Researcher: The target is a bacterial DUF6194 domain-containing protein: MMKQVDFEAFIMGLPNVQREENFGYSLFFVGDDRSLPFVTIIDSDNDYDNVSNLNRKDVFRLNIGVSKETFNNLITGPLDGDIDYSVLNVFLPHPHYSRQHFVCILNPDGENVEKTKQLIVEAHSIAEERLHRKDRS

The starting nanobody, numbered sequentially, is: QVQLVESGGGVVQPGRSLRLSCAASGFTFSKSLMGWYRQAPGKQRELVAYIEASDDSTRYADSVKGRFTISRDNSKNTMYLQMNSLKPEDTAVYYCARRDDSDFFKSYWGQGTQVTVSS

Structure prediction before any mutation:
Amino acid sequence: MMKQVDFEAFIMGLPNVQREENFGYSLFFVGDDRSLPFVTIIDSDNDYDNVSNLNRKDVFRLNIGVSKETFNNLITGPLDGDIDYSVLNVFLPHPHYSRQHFVCILNPDGENVEKTKQLIVEAHSIAEERLHRKDRS
Amino acid sequence: QVQLVESGGGVVQPGRSLRLSCAASGFTFSKSLMGWYRQAPGKQRELVAYIEASDDSTRYADSVKGRFTISRDNSKNTMYLQMNSLKPEDTAVYYCARRDDSDFFKSYWGQGTQVTVSS
Repeated sequence: MMKQVDFEAFIMGLPNVQREENFGYSLFFVGDDRSLPFVTIIDSDNDYDNVSNLNRKDVFRLNIGVSKETFNNLITGPLDGDIDYSVLNVFLPHPHYSRQHFVCILNPDGENVEKTKQLIVEAHSIAEERLHRKDRS
Repeated sequence: QVQLVESGGGVVQPGRSLRLSCAASGFTFSKSLMGWYRQAPGKQRELVAYIEASDDSTRYADSVKGRFTISRDNSKNTMYLQMNSLKPEDTAVYYCARRDDSDFFKSYWGQGTQVTVSS
């Protein structure tokens, strides 16, 4: 069973990852580029992010910046519809960053544990490619 | 422009109290997510406490729960940190912080105020 700390350890095990904290968010970046994290984690509600009812014990939300293709394959409903962001173990469009192709999931479980790891690796690769392009310019 | 100016730091003995203030300007103070961070020499900056704008609910780092109290006075655009039962491990530069209302990955920081707890 993977808990929040286990996902954080998995993320930190990827190449060239830096972790920062900002008002309850764990932010994960590749290298020195701080413009967009590839994964974030939050485990409590705040004034600006309270749709997931995160004040439940041991509940956390992973937010993962995937490709447009992956986003469209995972997310098939309307982005602005009546989405229940409090449901566990379901991939949903990120409530604020869906335009950047972020998806989210609370407490991944069962088959979604491995799927979540695959998405994290994809997000990391996208962030690496973004950093690589900046270095060539 | 957003400005955050901390004051109230100093050198105190273990077990004593200090009260930090953060004077804020350049934004709507009463609607902002505000907090205190601290950074000890050679360590990463860490959250101490923050206070929500909507209902003044608070979150504290475990290391300060029961000893520190965050508060705000909207009439003075000032946030406070009451630090009781101070310990040597509380020694750090304390920073006032405000999170950007739109970019959840960005925050604004003051210059910091030094707190030193030693005998």

Modeller: All structures and binding changes here are computed predictions, with no laboratory measurement behind them.

Researcher: In the binder's CDR3, Phe105 rests against target Leu27, Leu36, Pro37, Thr40 and Tyr97. What does Phe105→Asp do?

Modeller: It brings a large predicted loss, with no reliable pose. A small, charged side chain probably cannot replace a ring in this mostly hydrophobic pocket.

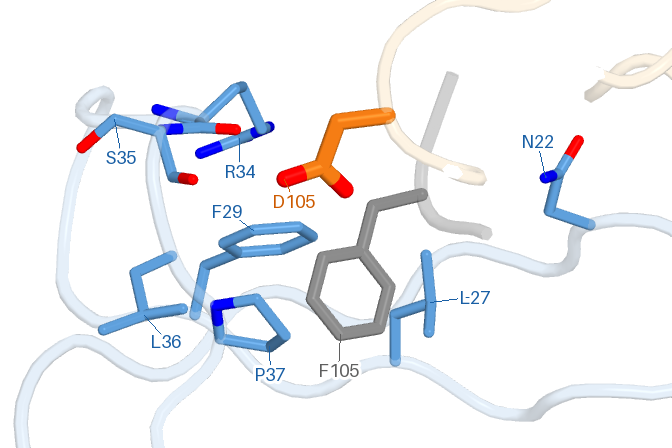
Binder Phe105→Asp overlaid on the earlier pose near target Leu27, Leu36 and Pro37, with the old side chain gray, the new orange and target residues blue. The close-ups each come from a single predicted structure, whose polar contacts are dashed; only those that persist from model to model count as bonds in the text.

Researcher: Binder Arg99, also in CDR3, lies against target Phe23 and Tyr48. What about Arg99→Asn?

Modeller: This is predicted to be strongly deleterious, and the binder's placement becomes uncertain. In this background, arginine's long chain may be needed against those rings.

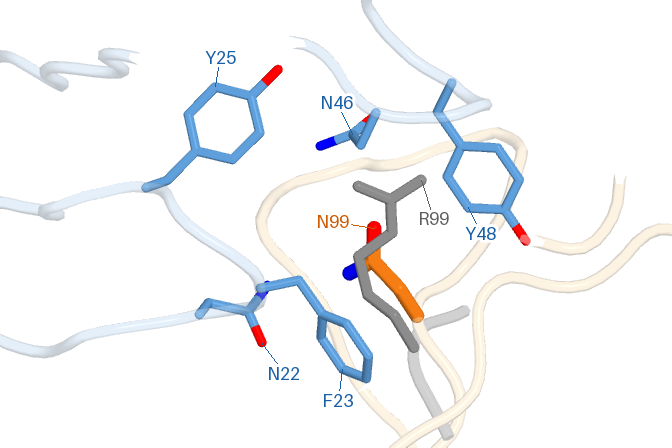
Binder Arg99→Asn near target Phe23 and Tyr48.

Researcher: Suppose Arg99→Asn comes with Glu52→Leu in CDR2. Glu52 touches target Asn46 and Asp47 and hydrogen-bonds to the latter's backbone.

Modeller: The pair gives a predicted gain and becomes the working design. Leu52 touches the same residues without that bond, while Asn99 meets both rings and forms a backbone hydrogen bond with target Tyr48, as does binder Leu33. Since Arg99→Asn alone fares badly, Leu52 seems to make the difference, plausibly by removing a negative charge beside target Asp47.

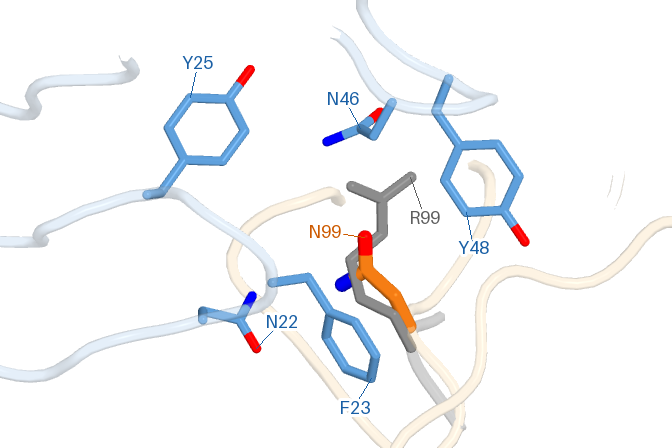
Binder Arg99→Asn in the paired variant, near target Phe23, Asn46 and Tyr48.

Researcher: Binder Arg98 in CDR3 only grazes target Phe23. How does Arg98→Phe fare?

Modeller: It is predicted to be neutral, so Arg98 stays. The ring scarcely reaches the target either, and contacts gained and lost elsewhere may cancel.

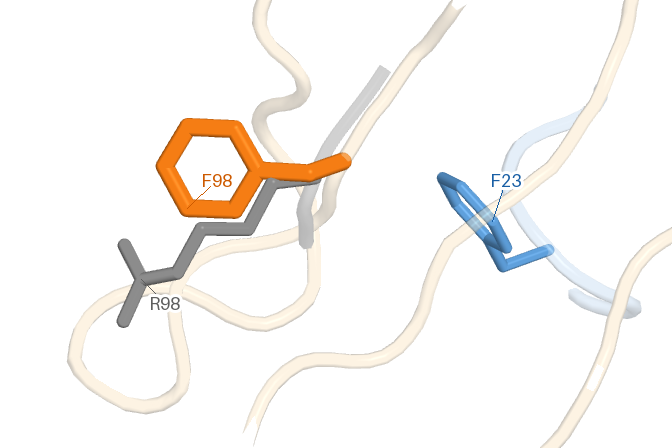
Binder Arg98→Phe near target Phe23.

Researcher: In CDR2, binder Tyr50 leans on target Phe23. What happens with Tyr50→Ala?

Modeller: A large predicted loss follows. Alanine still touches Phe23, but a methyl group presumably covers much less of it than a ring does.

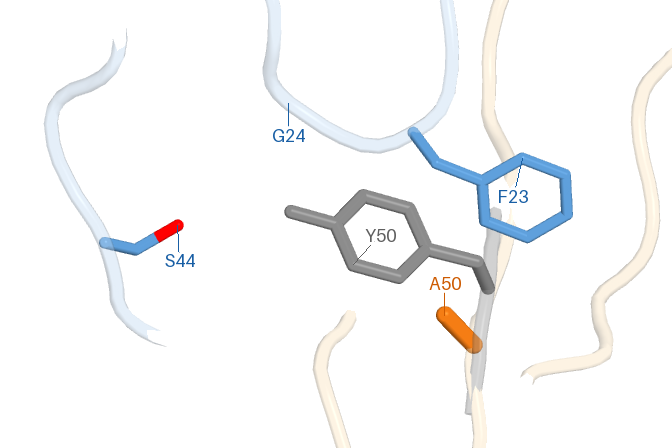
Binder Tyr50→Ala near target Phe23, Gly24 and Ser44.

Researcher: And Asp100→Trp in CDR3, where the aspartate just brushes target Tyr48?

Modeller: The predicted loss is large, and no dependable pose emerges. That faint contact doesn't explain it; aspartate may help shape the loop, or tryptophan may crowd it.

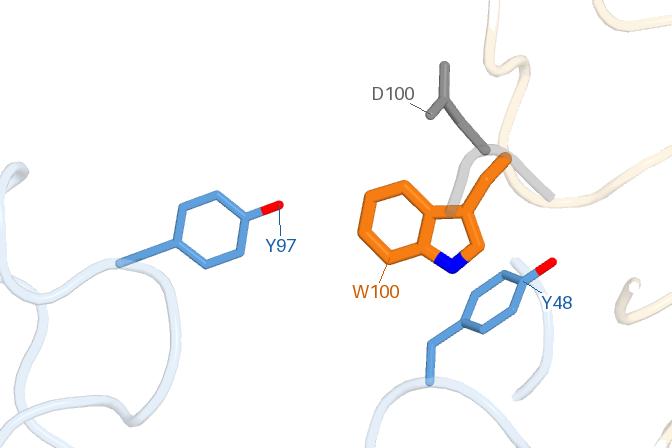
Binder Asp100→Trp overlaid on the earlier pose near target Tyr48 and Tyr97.

Researcher: Binder Asn99 contacts target Phe23 and Tyr48, with a backbone hydrogen bond to the latter. What does Asn99→Phe give?

Modeller: It is predicted to be highly deleterious, leaving the complex poorly defined. Arginine and asparagine can each fit here in some background, so the broad, rigid ring may be the problem.

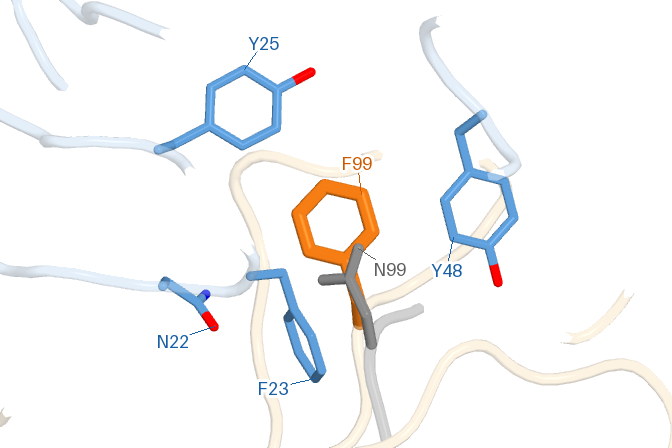
Binder Asn99→Phe near target Phe23, Tyr25 and Tyr48.

Researcher: In CDR1, binder Met34 has little contact with target Phe23. What about Met34→Ile?

Modeller: That is predicted to be beneficial and joins the working design. Isoleucine remains marginal to the interface, but hydrogen bonds appear from binder Tyr37 to target Glu21 and from binder Arg59 to target Ser44. This position usually faces the nanobody's core, so the effect may be indirect.

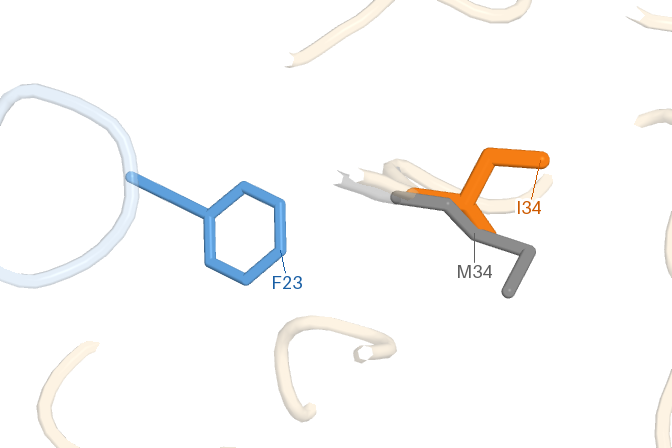
Binder Met34→Ile near target Phe23.

Researcher: Binder Phe104 in CDR3 sits among target Tyr25, Tyr48 and His96, with backbone hydrogen bonds to Asn22 and Tyr97. How does Phe104→Tyr compare?

Modeller: Predicted binding is essentially unchanged, and Phe104 stays. Tyrosine adds a hydrogen bond to target Tyr48's backbone but gives up the Tyr25 contact, perhaps an even trade.

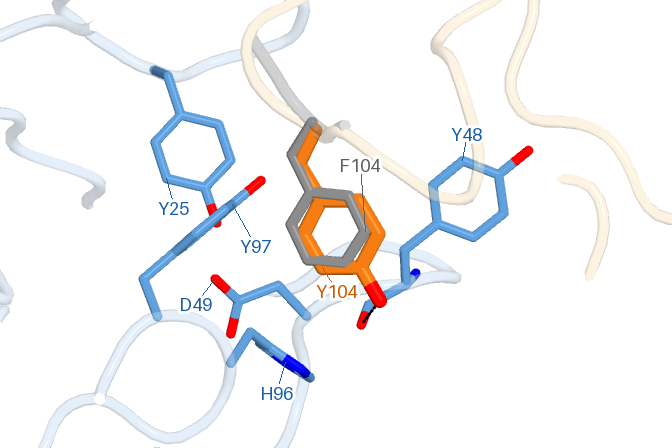
Binder Phe104→Tyr near target Tyr25, Tyr48 and His96.

Researcher: Binder Lys106 in CDR3 skims target Asn22, Arg34 and Ser35. What comes of Lys106→His?

Modeller: It gives a predicted loss. Histidine hydrogen-bonds to target Arg34's backbone, and binder Phe105 picks up target Leu36, so the contacts don't account for the result.

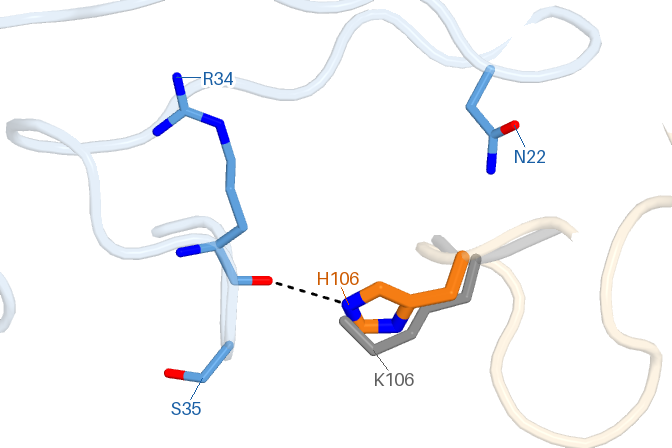
Binder Lys106→His near target Asn22, Arg34 and Ser35.

Researcher: And Ser102→Asp in the same loop? The serine hardly reaches target Tyr97.

Modeller: This substitution is predicted to be deleterious. Aspartate stays equally peripheral, and binder Arg59 loses its bond to target Ser44. Adding charge among binder Asp100, Asp101 and Asp103 might unsettle the loop.

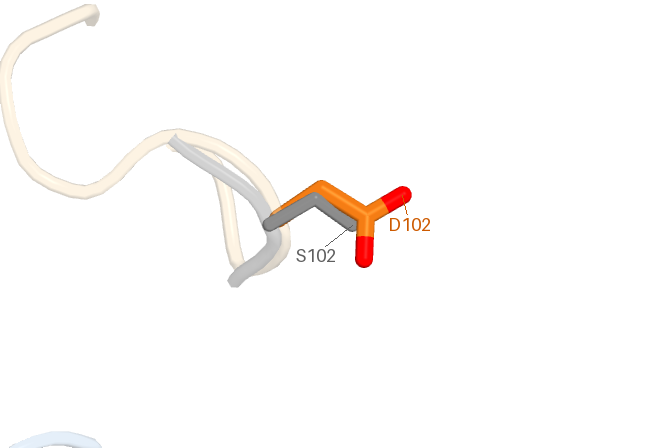
Binder Ser102→Asp, with no target residue close enough to be drawn.

Researcher: Binder Asp101 lies against target Tyr48. What does Asp101→Met do?

Modeller: There is a large predicted loss, without a trustworthy pose. Methionine can suit an aromatic neighbour, so the loss may reflect a structural role for the short, polar aspartate in CDR3.

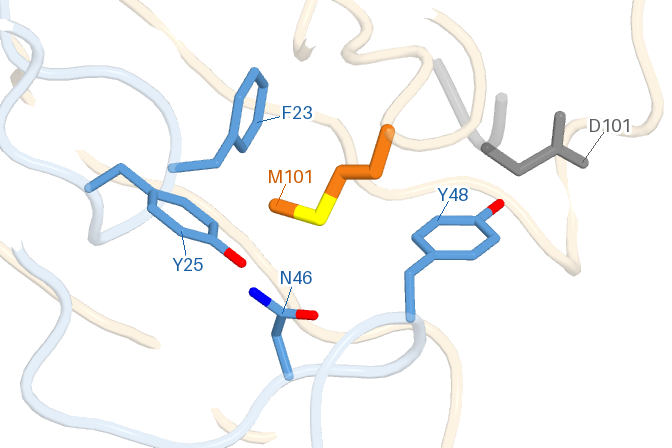
Binder Asp101→Met near target Phe23, Asn46 and Tyr48.

Researcher: Binder Phe105 now contacts target Tyr25, Leu27, Pro37, Thr40 and Tyr97, with a backbone hydrogen bond to Asn22. How about Phe105→Val?

Modeller: Valine is predicted to be strongly deleterious, and the binder has no clear placement. Hydrophobicity alone seems insufficient: like aspartate, valine is probably too small for the pocket.

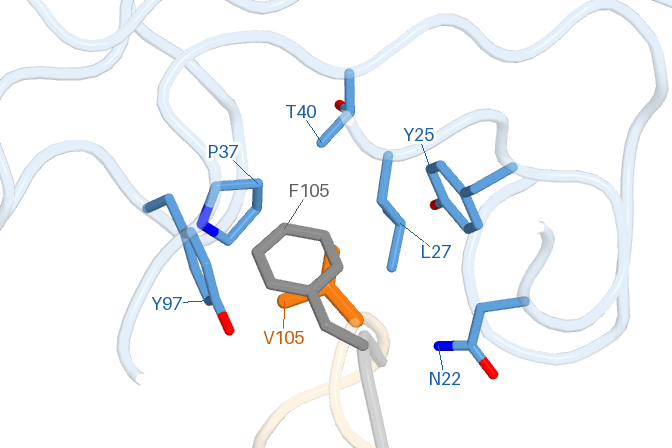
Binder Phe105→Val near target Leu27, Pro37 and Tyr97.

Researcher: What if Ile34→Tyr and Tyr50→His come together? Binder Ile34 grazes target Phe23, while Tyr50 rests on it.

Modeller: The variant shows a large predicted loss and no reliable pose. Tyrosine could overfill the binder's core, and histidine could cover Phe23 less well, but their effects can't be separated.

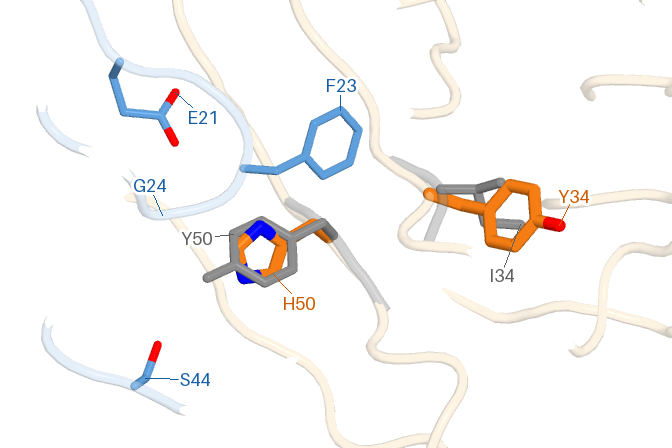
Binder Ile34→Tyr and Tyr50→His overlaid on the earlier pose near target Glu21, Phe23 and Ser44.

Researcher: And Ala97→Glu with Ser102→Gly, both in CDR3? The alanine sits against target Phe23, and the serine brushes target Tyr97.

Modeller: Together they are predicted to be highly deleterious, leaving the pose uncertain. Glutamate may force a charge against Phe23, or glycine may loosen the loop; neither substitution appears alone.

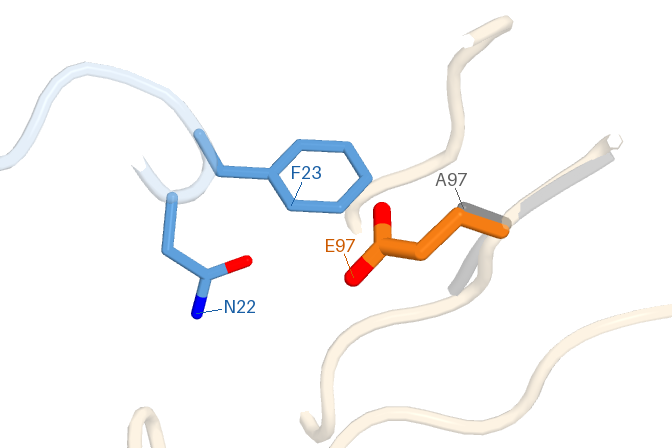
Binder Ala97→Glu overlaid on the earlier pose near target Asn22 and Phe23.

Researcher: What about Phe105→Trp, where the binder's ring meets target Tyr25, Leu27, Pro37, Thr40 and Tyr97?

Modeller: It yields a predicted gain and enters the working design. Tryptophan keeps those contacts and adds target Leu36 and Phe102, although binder Asn99 loses its backbone bond to target Tyr48. The larger ring likely fills the pocket more completely, consistent with the losses for aspartate and valine.

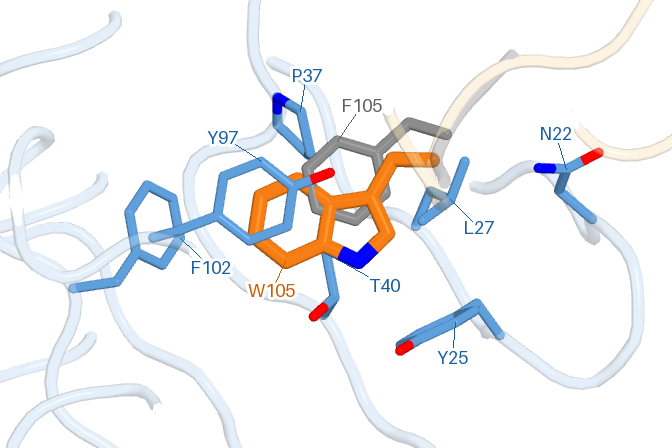
Binder Phe105→Trp near target Tyr25, Leu27, Pro37, Tyr97 and Phe102.

Researcher: Binder Arg98 still makes only glancing contact with target Phe23. How does Arg98→Ala fare?

Modeller: The result is a large predicted loss. Alanine's contact is just as faint. Binder Trp105 gains target Asn63 and His94, and binder Lys31 bonds to target Tyr48, but binder Phe104 and Lys106 lose hydrogen bonds to target Asn22 and Arg34, respectively. Since phenylalanine is tolerated here, bulk may matter more than charge in supporting CDR3.

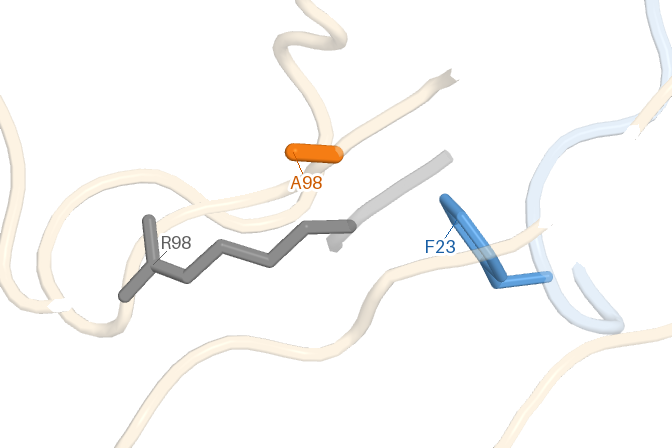
Binder Arg98→Ala near target Phe23.

Researcher: Which design ranks highest overall?

Modeller: The one carrying Met34→Ile, Glu52→Leu, Arg99→Asn and Phe105→Trp, with a large predicted gain over the start: QVQLVESGGGVVQPGRSLRLSCAASGFTFSKSLIGWYRQAPGKQRELVAYILASDDSTRYADSVKGRFTISRDNSKNTMYLQMNSLKPEDTAVYYCARNDDSDFWKSYWGQGTQVTVSS

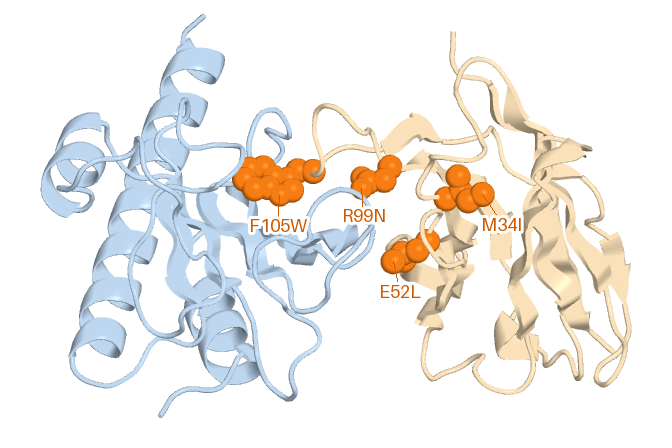
The whole final complex, with the target pale blue, the binder pale orange and side chains that differ from the start as orange spheres.

Researcher: What does this target want from a binder?

Modeller: The predictions favor a large aromatic at binder position 105, preferably tryptophan, in the pocket around target Leu27, Pro37 and Tyr97. They also favor surrounding target Phe23 with binder Leu33, Tyr37, Tyr50 and Ala97, and accept phenylalanine or tyrosine at 104 against target Tyr48. Beside target Asp47, they prefer uncharged leucine at 52, at least when paired with Asn99.

Behind these contacts, they favor isoleucine at binder position 34, bulk at 98, and keeping Asp100, Asp101, Ser102 and Lys106. They disfavor small side chains at 50, 98 or 105, phenylalanine at 99, and Asn99 alongside Glu52. Even a residue that scarcely meets the target can matter greatly to predicted binding.